# Substitutions in a minibinder against a 4Fe-4S ferredoxin domain protein

The starting design was a helical minibinder of 94 residues, set against a 4Fe-4S ferredoxin iron-sulfur binding domain protein from the Terrabacteria group.

Target: MRASSPMGRKFVIADPATCIGCKTCMAACFHRHDVPNDVAVPRLTLVTTRTISAPVGCHHCAEAPCVDACPTGCLFTDDEHVGVHPDKCIGCRNCVLACPYGAVEIVTEKLPPEPEAASGTEAAAASAQDDKGARARARAKKRKRTKSTVVKCDLCLDRAGGPACAAACPTKALRLIDAQFMERARQNKRKAAARASASFASMKLNAALDEGE

Starting design: MPERLLRKAKEFFERVKSASKEEAKELLKEADRLIEEFFKNPYKKKLYMDTFFELIIYKRALKKFIEKDFDSIKSPIGLVRKHFKDFDPYFLQQ

Computed backbone of the complex, before any changes:
Amino acid sequence: MRASSPMGRKFVIADPATCIGCKTCMAACFHRHDVPNDVAVPRLTLVTTRTISAPVGCHHCAEAPCVDACPTGCLFTDDEHVGVHPDKCIGCRNCVLACPYGAVEIVTEKLPPEPEAASGTEAAAASAQDDKGARARARAKKRKRTKSTVVKCDLCLDRAGGPACAAACPTKALRLIDAQFMERARQNKRKAAARASASFASMKLNAALDEGE
Amino acid sequence: MPERLLRKAKEFFERVKSASKEEAKELLKEADRLIEEFFKNPYKKKLYMDTFFELIIYKRALKKFIEKDFDSIKSPIGLVRKHFKDFDPYFLQQ
Repeated sequence: MRASSPMGRKFVIADPATCIGCKTCMAACFHRHDVPNDVAVPRLTLVTTRTISAPVGCHHCAEAPCVDACPTGCLFTDDEHVGVHPDKCIGCRNCVLACPYGAVEIVTEKLPPEPEAASGTEAAAASAQDDKGARARARAKKRKRTKSTVVKCDLCLDRAGGPACAAACPTKALRLIDAQFMERARQNKRKAAARASASFASMKLNAALDEGE
Repeated sequence: MPERLLRKAKEFFERVKSASKEEAKELLKEADRLIEEFFKNPYKKKLYMDTFFELIIYKRALKKFIEKDFDSIKSPIGLVRKHFKDFDPYFLQQ
């Protein structure tokens, strides 16, 4: 395999057979990402069904639907991951809808409205009159008074020990996997399918070919 | 043991409610030690994990209380409700 292949991307996945549902991974992620805003969310979410539990997070897709859906380039792809330029977010939520894993959140916070209002007339106008122009200006002002930020897993790229969630998992259910692992899994599935369709006389030949790497 | 660790966290939360800036600096160090103990003792029950997340929120509030001059705010607890009102509803109802 060539070292420059886009297949070198990584992401964190959980083994649902090993996960005990304790949410320690979410706590580690939350603790790791002390982001300066009024809303703090873990960047992976424990999903629980009747029979299994597993955390789900961003897969850092090479052909990322969230990047394709982003009109401003706030979300971007490089060789290793899907990244975020937080100043470019306009809060449209296209990325939230586009992600097949539900791993992207938009956090919107209200900014302090009053530095311009303390010096300007717009706040007085918004509070003074019931006219059509005042409502339009209030809506425009309300949109300017918010900041939206994309929140998703960043692989803890600046952390020496790797992903905090995987490091904190008590059963080691969380693993950092890469495209090479996924390609081997695909190849093994293809080999199994070929063995299932082969005659009994051919099964020894197929086994020898799989061993003859 | 989870019960001892939960009791330590409760005592810590009470001390934060009336902490001065000087006390807040020492409480921040204690928050780090308690958080480390929670990570070393993973446990599934809701009360335990809710307490764990609460402890992390209080640490963030302590850090902001120490870093900013809030003349009108006398303790970190006011910052907890202000900064994390959209996080898990056990804080939104307080």

The binder's I35 and F39 in helix 2, with F52, F53, I56 and I57 in helix 3, covered a target helix bearing A27, F30 and H31. Its K59 and R60 added hydrogen bonds, while helix 4 lay along the target loop from D38 to A40.

All structures and binding outcomes here came from computational prediction, and none was measured experimentally. Each candidate was made from the best design so far, called the template, and compared with it.

## I56V

The binder's I56, in helix 3, rested against target A27, F30 and H31. Shortening it to valine was predicted to weaken binding greatly, and no reliable placement emerged. Valine has one carbon fewer, which probably left a gap in the hydrophobic centre of the interface.

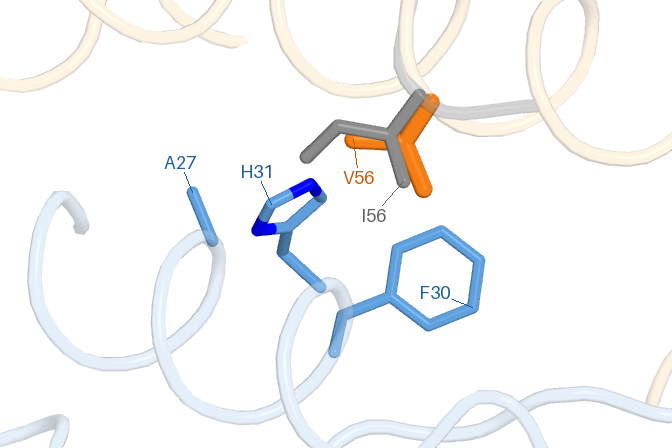
I56V overlaid on the template's pose near target A27, F30 and H31, with the old side chain gray, the new one orange and target residues blue. Here and below, any dashes link polar atoms that lie close in one sampled model; the text counts only contacts that most of the models share.

## F39R and K63F

Binder F39 covered target T24, A27, A28, H31 and A168, while K63 only grazed target D34. With both replaced, predicted binding was sharply reduced and the binder's position became uncertain. Arginine may have suited the alanine-rich patch poorly, and phenylalanine the nearby acid, but their effects could not be separated.

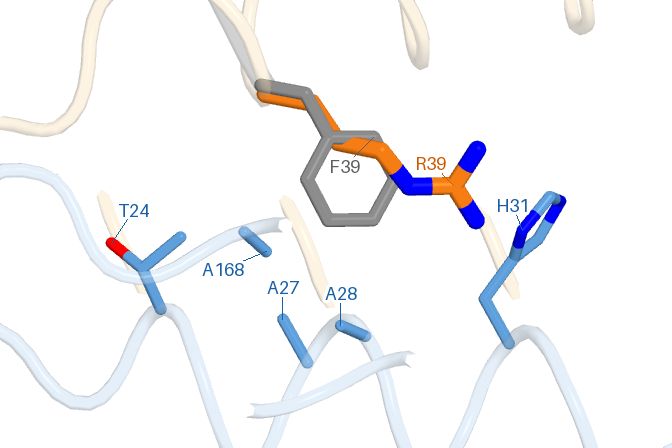
F39R overlaid on the template's pose, with target T24, A27, A28, H31 and A168.

## K63L

This candidate changed only K63, the helix 3 lysine at the fringe of target D34. The result was a large predicted loss, with no dependable pose. So light a contact hardly explained this, although the positive charge may have mattered near the target's acidic loop.

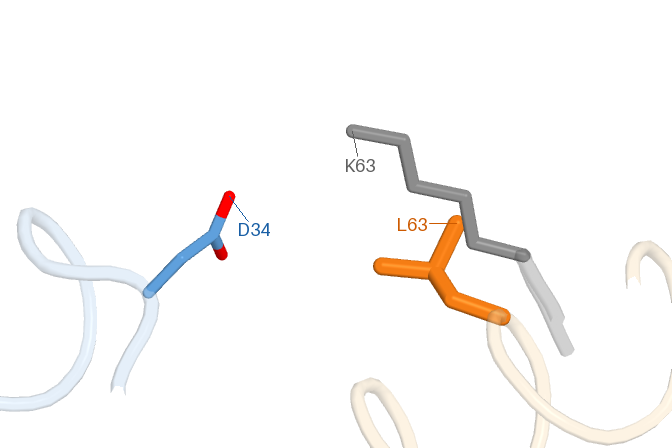
K63L beside target D34.

## R60W

Binder R60 leaned on target F30 and hydrogen-bonded to the backbone of F30 and H33. With tryptophan there, the modelled interface deteriorated severely. No convincing complex formed, plausibly because a rigid ring could not reproduce arginine's reach and multiple hydrogen-bond donors.

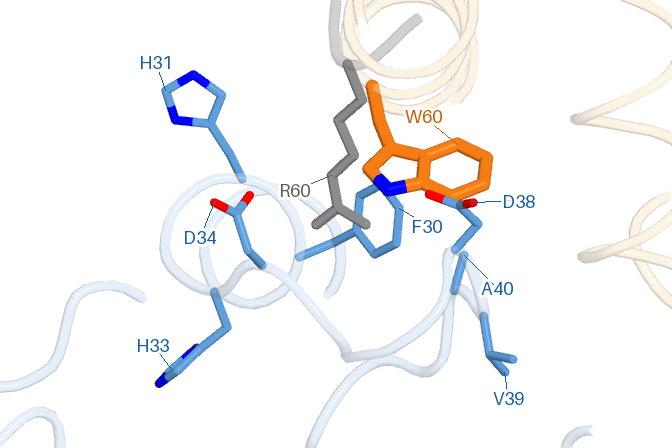
R60W among target residues including F30, H31, H33 and D34.

## Y43F and K64L

The binder's loop residue Y43 brushed target C22, and K64 in helix 3 had no consistent partner. This candidate was predicted to bind far worse and could not be placed reliably. It removed a hydroxyl and a charge, but the sparse contacts offered no clear explanation.

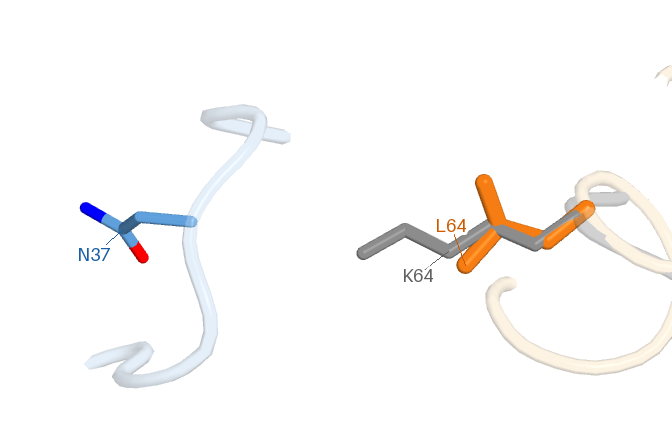
K64L overlaid on the template's pose near target N37.

## F39L and R60H

Binder F39 lay over the target patch around A27 and A28, and R60 bonded to the backbone at target F30 and H33. Shortening both brought a steep predicted loss, leaving the pose unresolved. Leucine covers less surface and histidine reaches less far, so either could have been responsible.

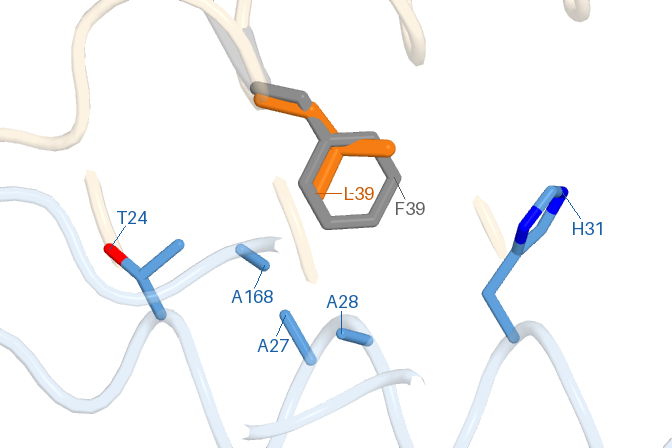
F39L overlaid on the template's pose, facing target T24, A27, A28, H31 and A168.

## F87V

F87, in the binder's helix 4, touched target A40. Replacing it with valine improved predicted binding, and this candidate became the template.

V87 itself held no steady contact. Binder P42 gained target C22 and binder K44 gained G21, while F39 lost target H31 and H83 lost its hydrogen bond to target D38. Removing the bulky ring may have let the binder settle more favorably, though the contacts did not establish why.

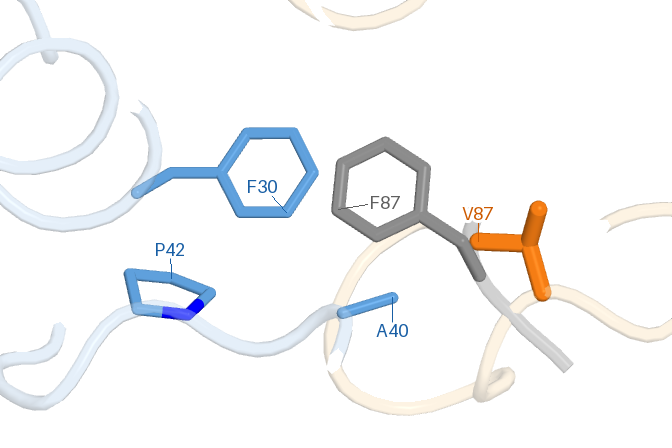
F87V with target F30, A40 and P42.

## F39H and K44R

In the template, binder F39 met target T24, A27, A28 and A168, and the loop residue K44 met target G21. The two substitutions were predicted to weaken binding substantially, and the binder found no clear position. Arginine preserved the charge, making the smaller, more polar histidine a likelier but unproven cause.

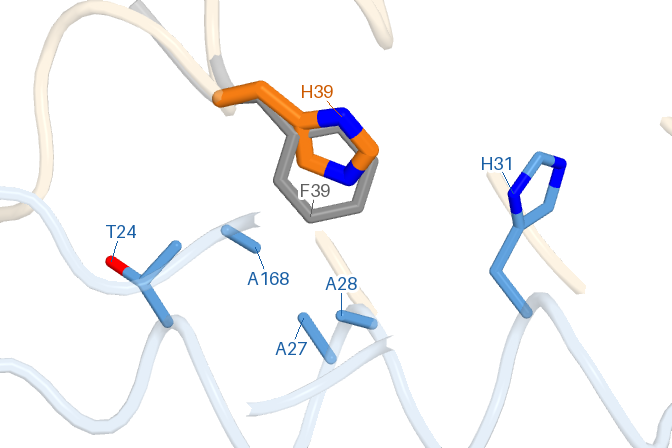
F39H overlaid on the template's pose beside target T24, A27, A28, H31 and A168.

## Y90S and F91L

Near the binder's C terminus, Y90 skimmed target T45 and F91 rested on target P42. Predicted binding was essentially unchanged by replacing both, so the template stayed.

Neither new residue kept a steady contact. Binder K44 picked up target C22 as binder P42 lost it, and H83 touched target D38. The tail's aromatic rings appeared dispensable.

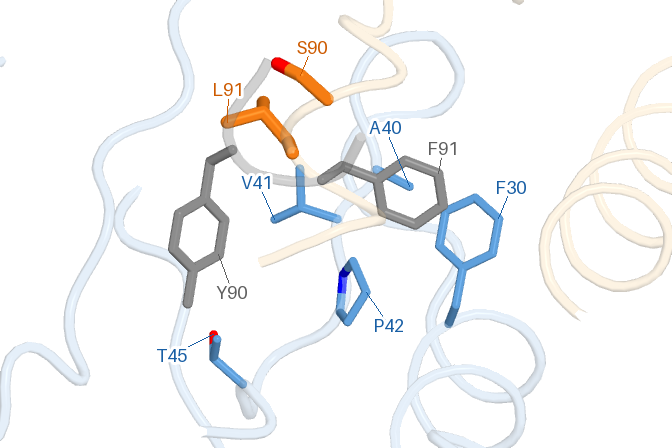
Y90S and F91L near target F30, A40, V41, P42 and T45.

## K44I and F52Y

Binder K44 contacted target G21, and F52 in helix 3 sat against target A27. Changing both made the modelled interface much worse, with no trustworthy pose. The causes may have included a hydroxyl forced against a nonpolar surface or a branched side chain disturbing the binder's loop.

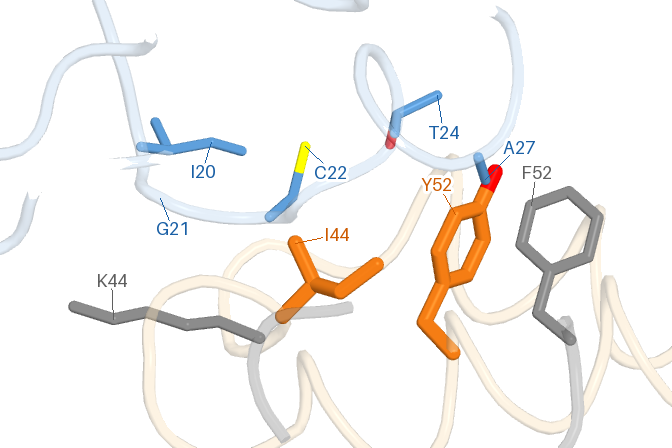
K44I and F52Y with target I20, G21, C22, T24 and A27.

## L79R and V80Y

Neither L79 nor V80, in the binder's helix 4, had a lasting target contact. Substituting both produced a predicted gain, and the pair was carried forward.

The pose shifted. R79 formed a salt bridge with target E109, while Y80 lay against target F30 and hydrogen-bonded to the backbone of D38. Binder K44, H83 and F84 gained target C22, V39 and F30 respectively, whereas binder P42 lost target C22 and F91 lost target P42. The longer side chains probably helped by reaching partners the old ones could not, though neither was tested alone.

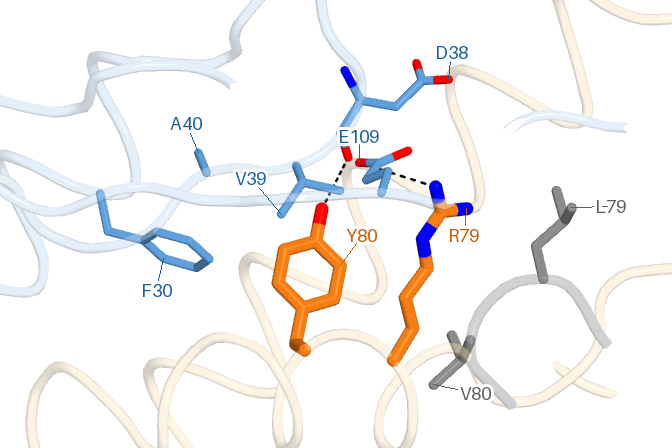
L79R and V80Y, with the old binder overlaid on the new pose, beside target F30, D38, V39, A40 and E109.

## F39Y and R60E

Binder F39 still covered the target patch around A28, and R60 still bonded to the backbone of target F30 and H33. Predicted binding fell heavily with this pair, and no credible arrangement emerged. Glutamate cannot donate arginine's hydrogen bonds and brings negative charge near target D34, which could explain the loss whatever tyrosine did.

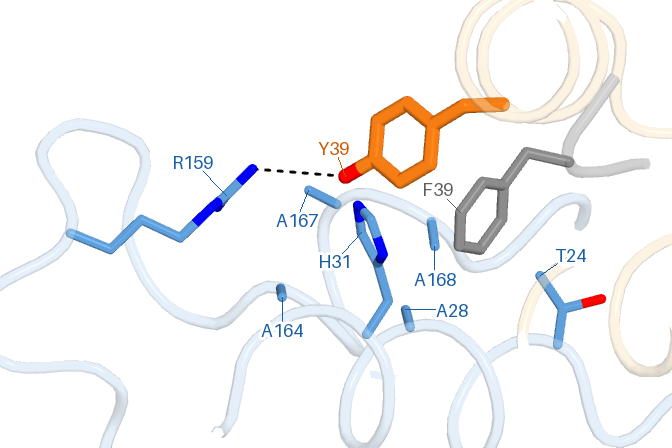
F39Y among target residues including T24, A28, H31 and A168.

## F53L and Y80V

Binder F53 spanned target M26, A27, F30 and P42, while Y80 touched target F30 and bonded to the D38 backbone. This candidate was predicted to bind worse.

In a shifted pose, L53 retained only target A27 and F30, and V80 merely grazed F30, D38 and A40. Binder R79 lost its salt bridge to target E109, and H83 and F84 lost target V39 and V41 respectively. The smaller side chains seemingly filled the interface less well and loosened helix 4.

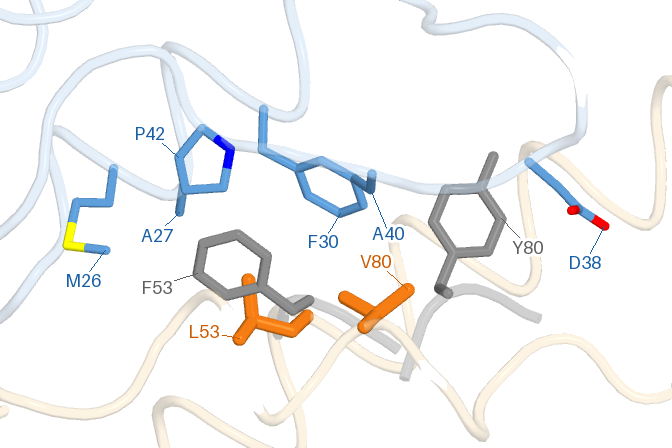
F53L and Y80V with target M26, A27, F30, D38, A40 and P42.

## F39H and K64L

Binder F39 lay on target T24, A27, A28 and A168, and K64 by now formed a salt bridge with target D38. Replacing both led to a major predicted loss and an undefined pose. Leucine could not keep the salt bridge, and histidine probably matched the nonpolar patch poorly.

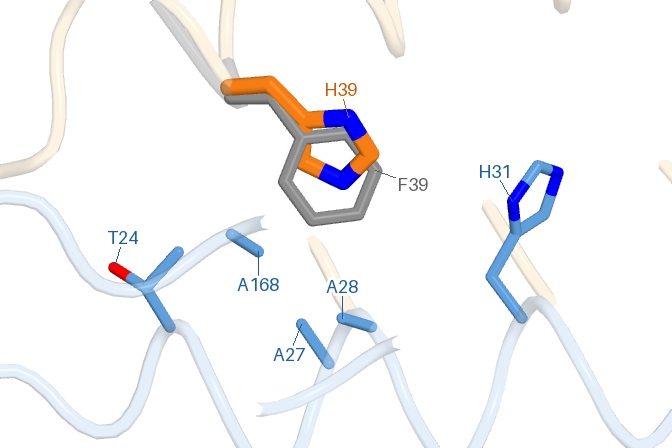
F39H overlaid on the template's pose, showing target T24, A27, A28, H31 and A168.

## I35H and Y80F

I35, in binder helix 2, touched target H31, and Y80 engaged target F30 and the D38 backbone. The modelled interface deteriorated greatly with these substitutions, leaving no secure placement. Phenylalanine lacked the hydrogen-bonding hydroxyl, but earlier designs had held a pose with valine at 80, so the polar histidine at 35 may have contributed.

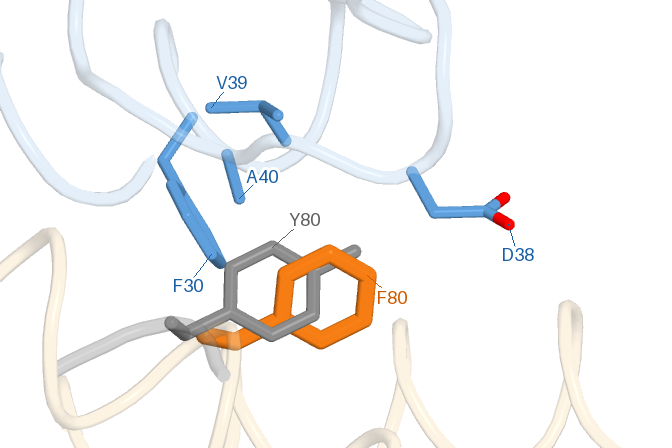
Y80F beside target F30, D38, V39 and A40.

## F39E and K64L

Binder F39 faced the target's alanine-rich patch, and K64 paired with target D38. The combination was predicted to bind much worse, and its position was unreliable. Putting an acid on a nonpolar surface and removing a salt bridge were both plausible costs.

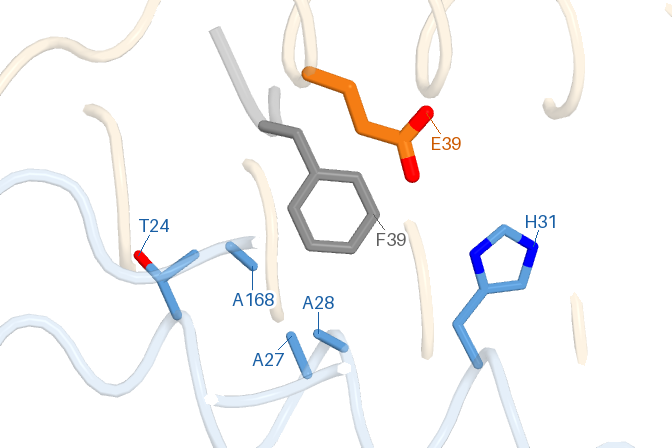
F39E near target T24, A27, A28, H31 and A168.

## K64R and D86G

Binder K64 formed a salt bridge with target D38, while D86 in helix 4 sat close to the like-charged target E105. These substitutions were predicted to strengthen binding and were kept.

R64 bridged both target D34 and D38, and G86 had no steady contact. Binder R60 gained target A40 and a hydrogen bond to the V39 backbone, and Y80 gained one to D38. Both lost their nonpolar contact with target F30, and binder F84 lost target V41. Wider charge pairing and relief of repulsion could each have helped.

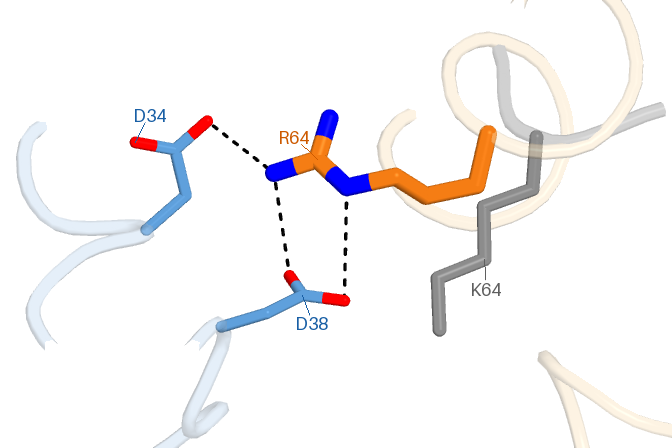
K64R with target D34 and D38.

## The resulting design and what the target favors

The best design carried K64R, L79R, V80Y, D86G and F87V. It was predicted to bind far better than the start, with a confidently modelled interface.

Final design: MPERLLRKAKEFFERVKSASKEEAKELLKEADRLIEEFFKNPYKKKLYMDTFFELIIYKRALKRFIEKDFDSIKSPIGRYRKHFKGVDPYFLQQ

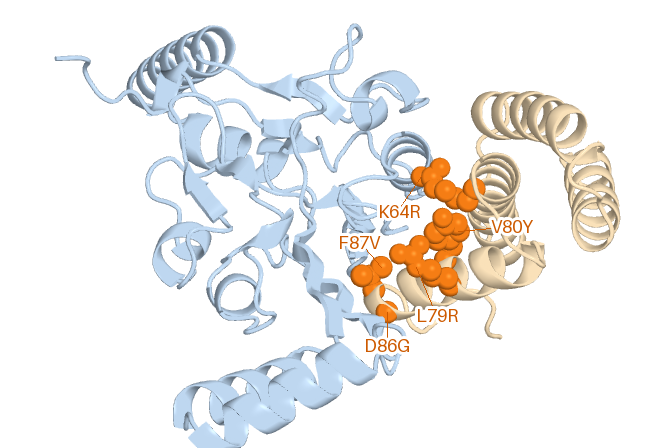
The whole final complex, with the target pale blue, the binder pale orange and side chains that differ from the start as orange spheres.

The predictions favored a well-filled hydrophobic centre over target A27, A28, F30 and H31, supplied by binder I35, F39, F52, F53, I56 and I57. The clearest evidence was at 56, where even valine was too little. Every replacement of F39 accompanied a large predicted loss, though always alongside another substitution.

Around that centre, the predictions favored positive charges and hydrogen-bond donors. In the final model, binder K59 bonded to target H31, R60 to the target backbone, K63 and R64 to D34, and R64 and R79 to D38. Binder R79 and H83 engaged target E109, Y80 bonded to D38, and F84 covered F30 and P42.

The predictions argued against shrinking the central side chains or making them polar, and against giving up R60 or K63. With less certainty, they disfavored leucine at 64 and an acid at 86, near target E105. Valine fared better than phenylalanine at 87, and the aromatic rings at 90 and 91 appeared unnecessary.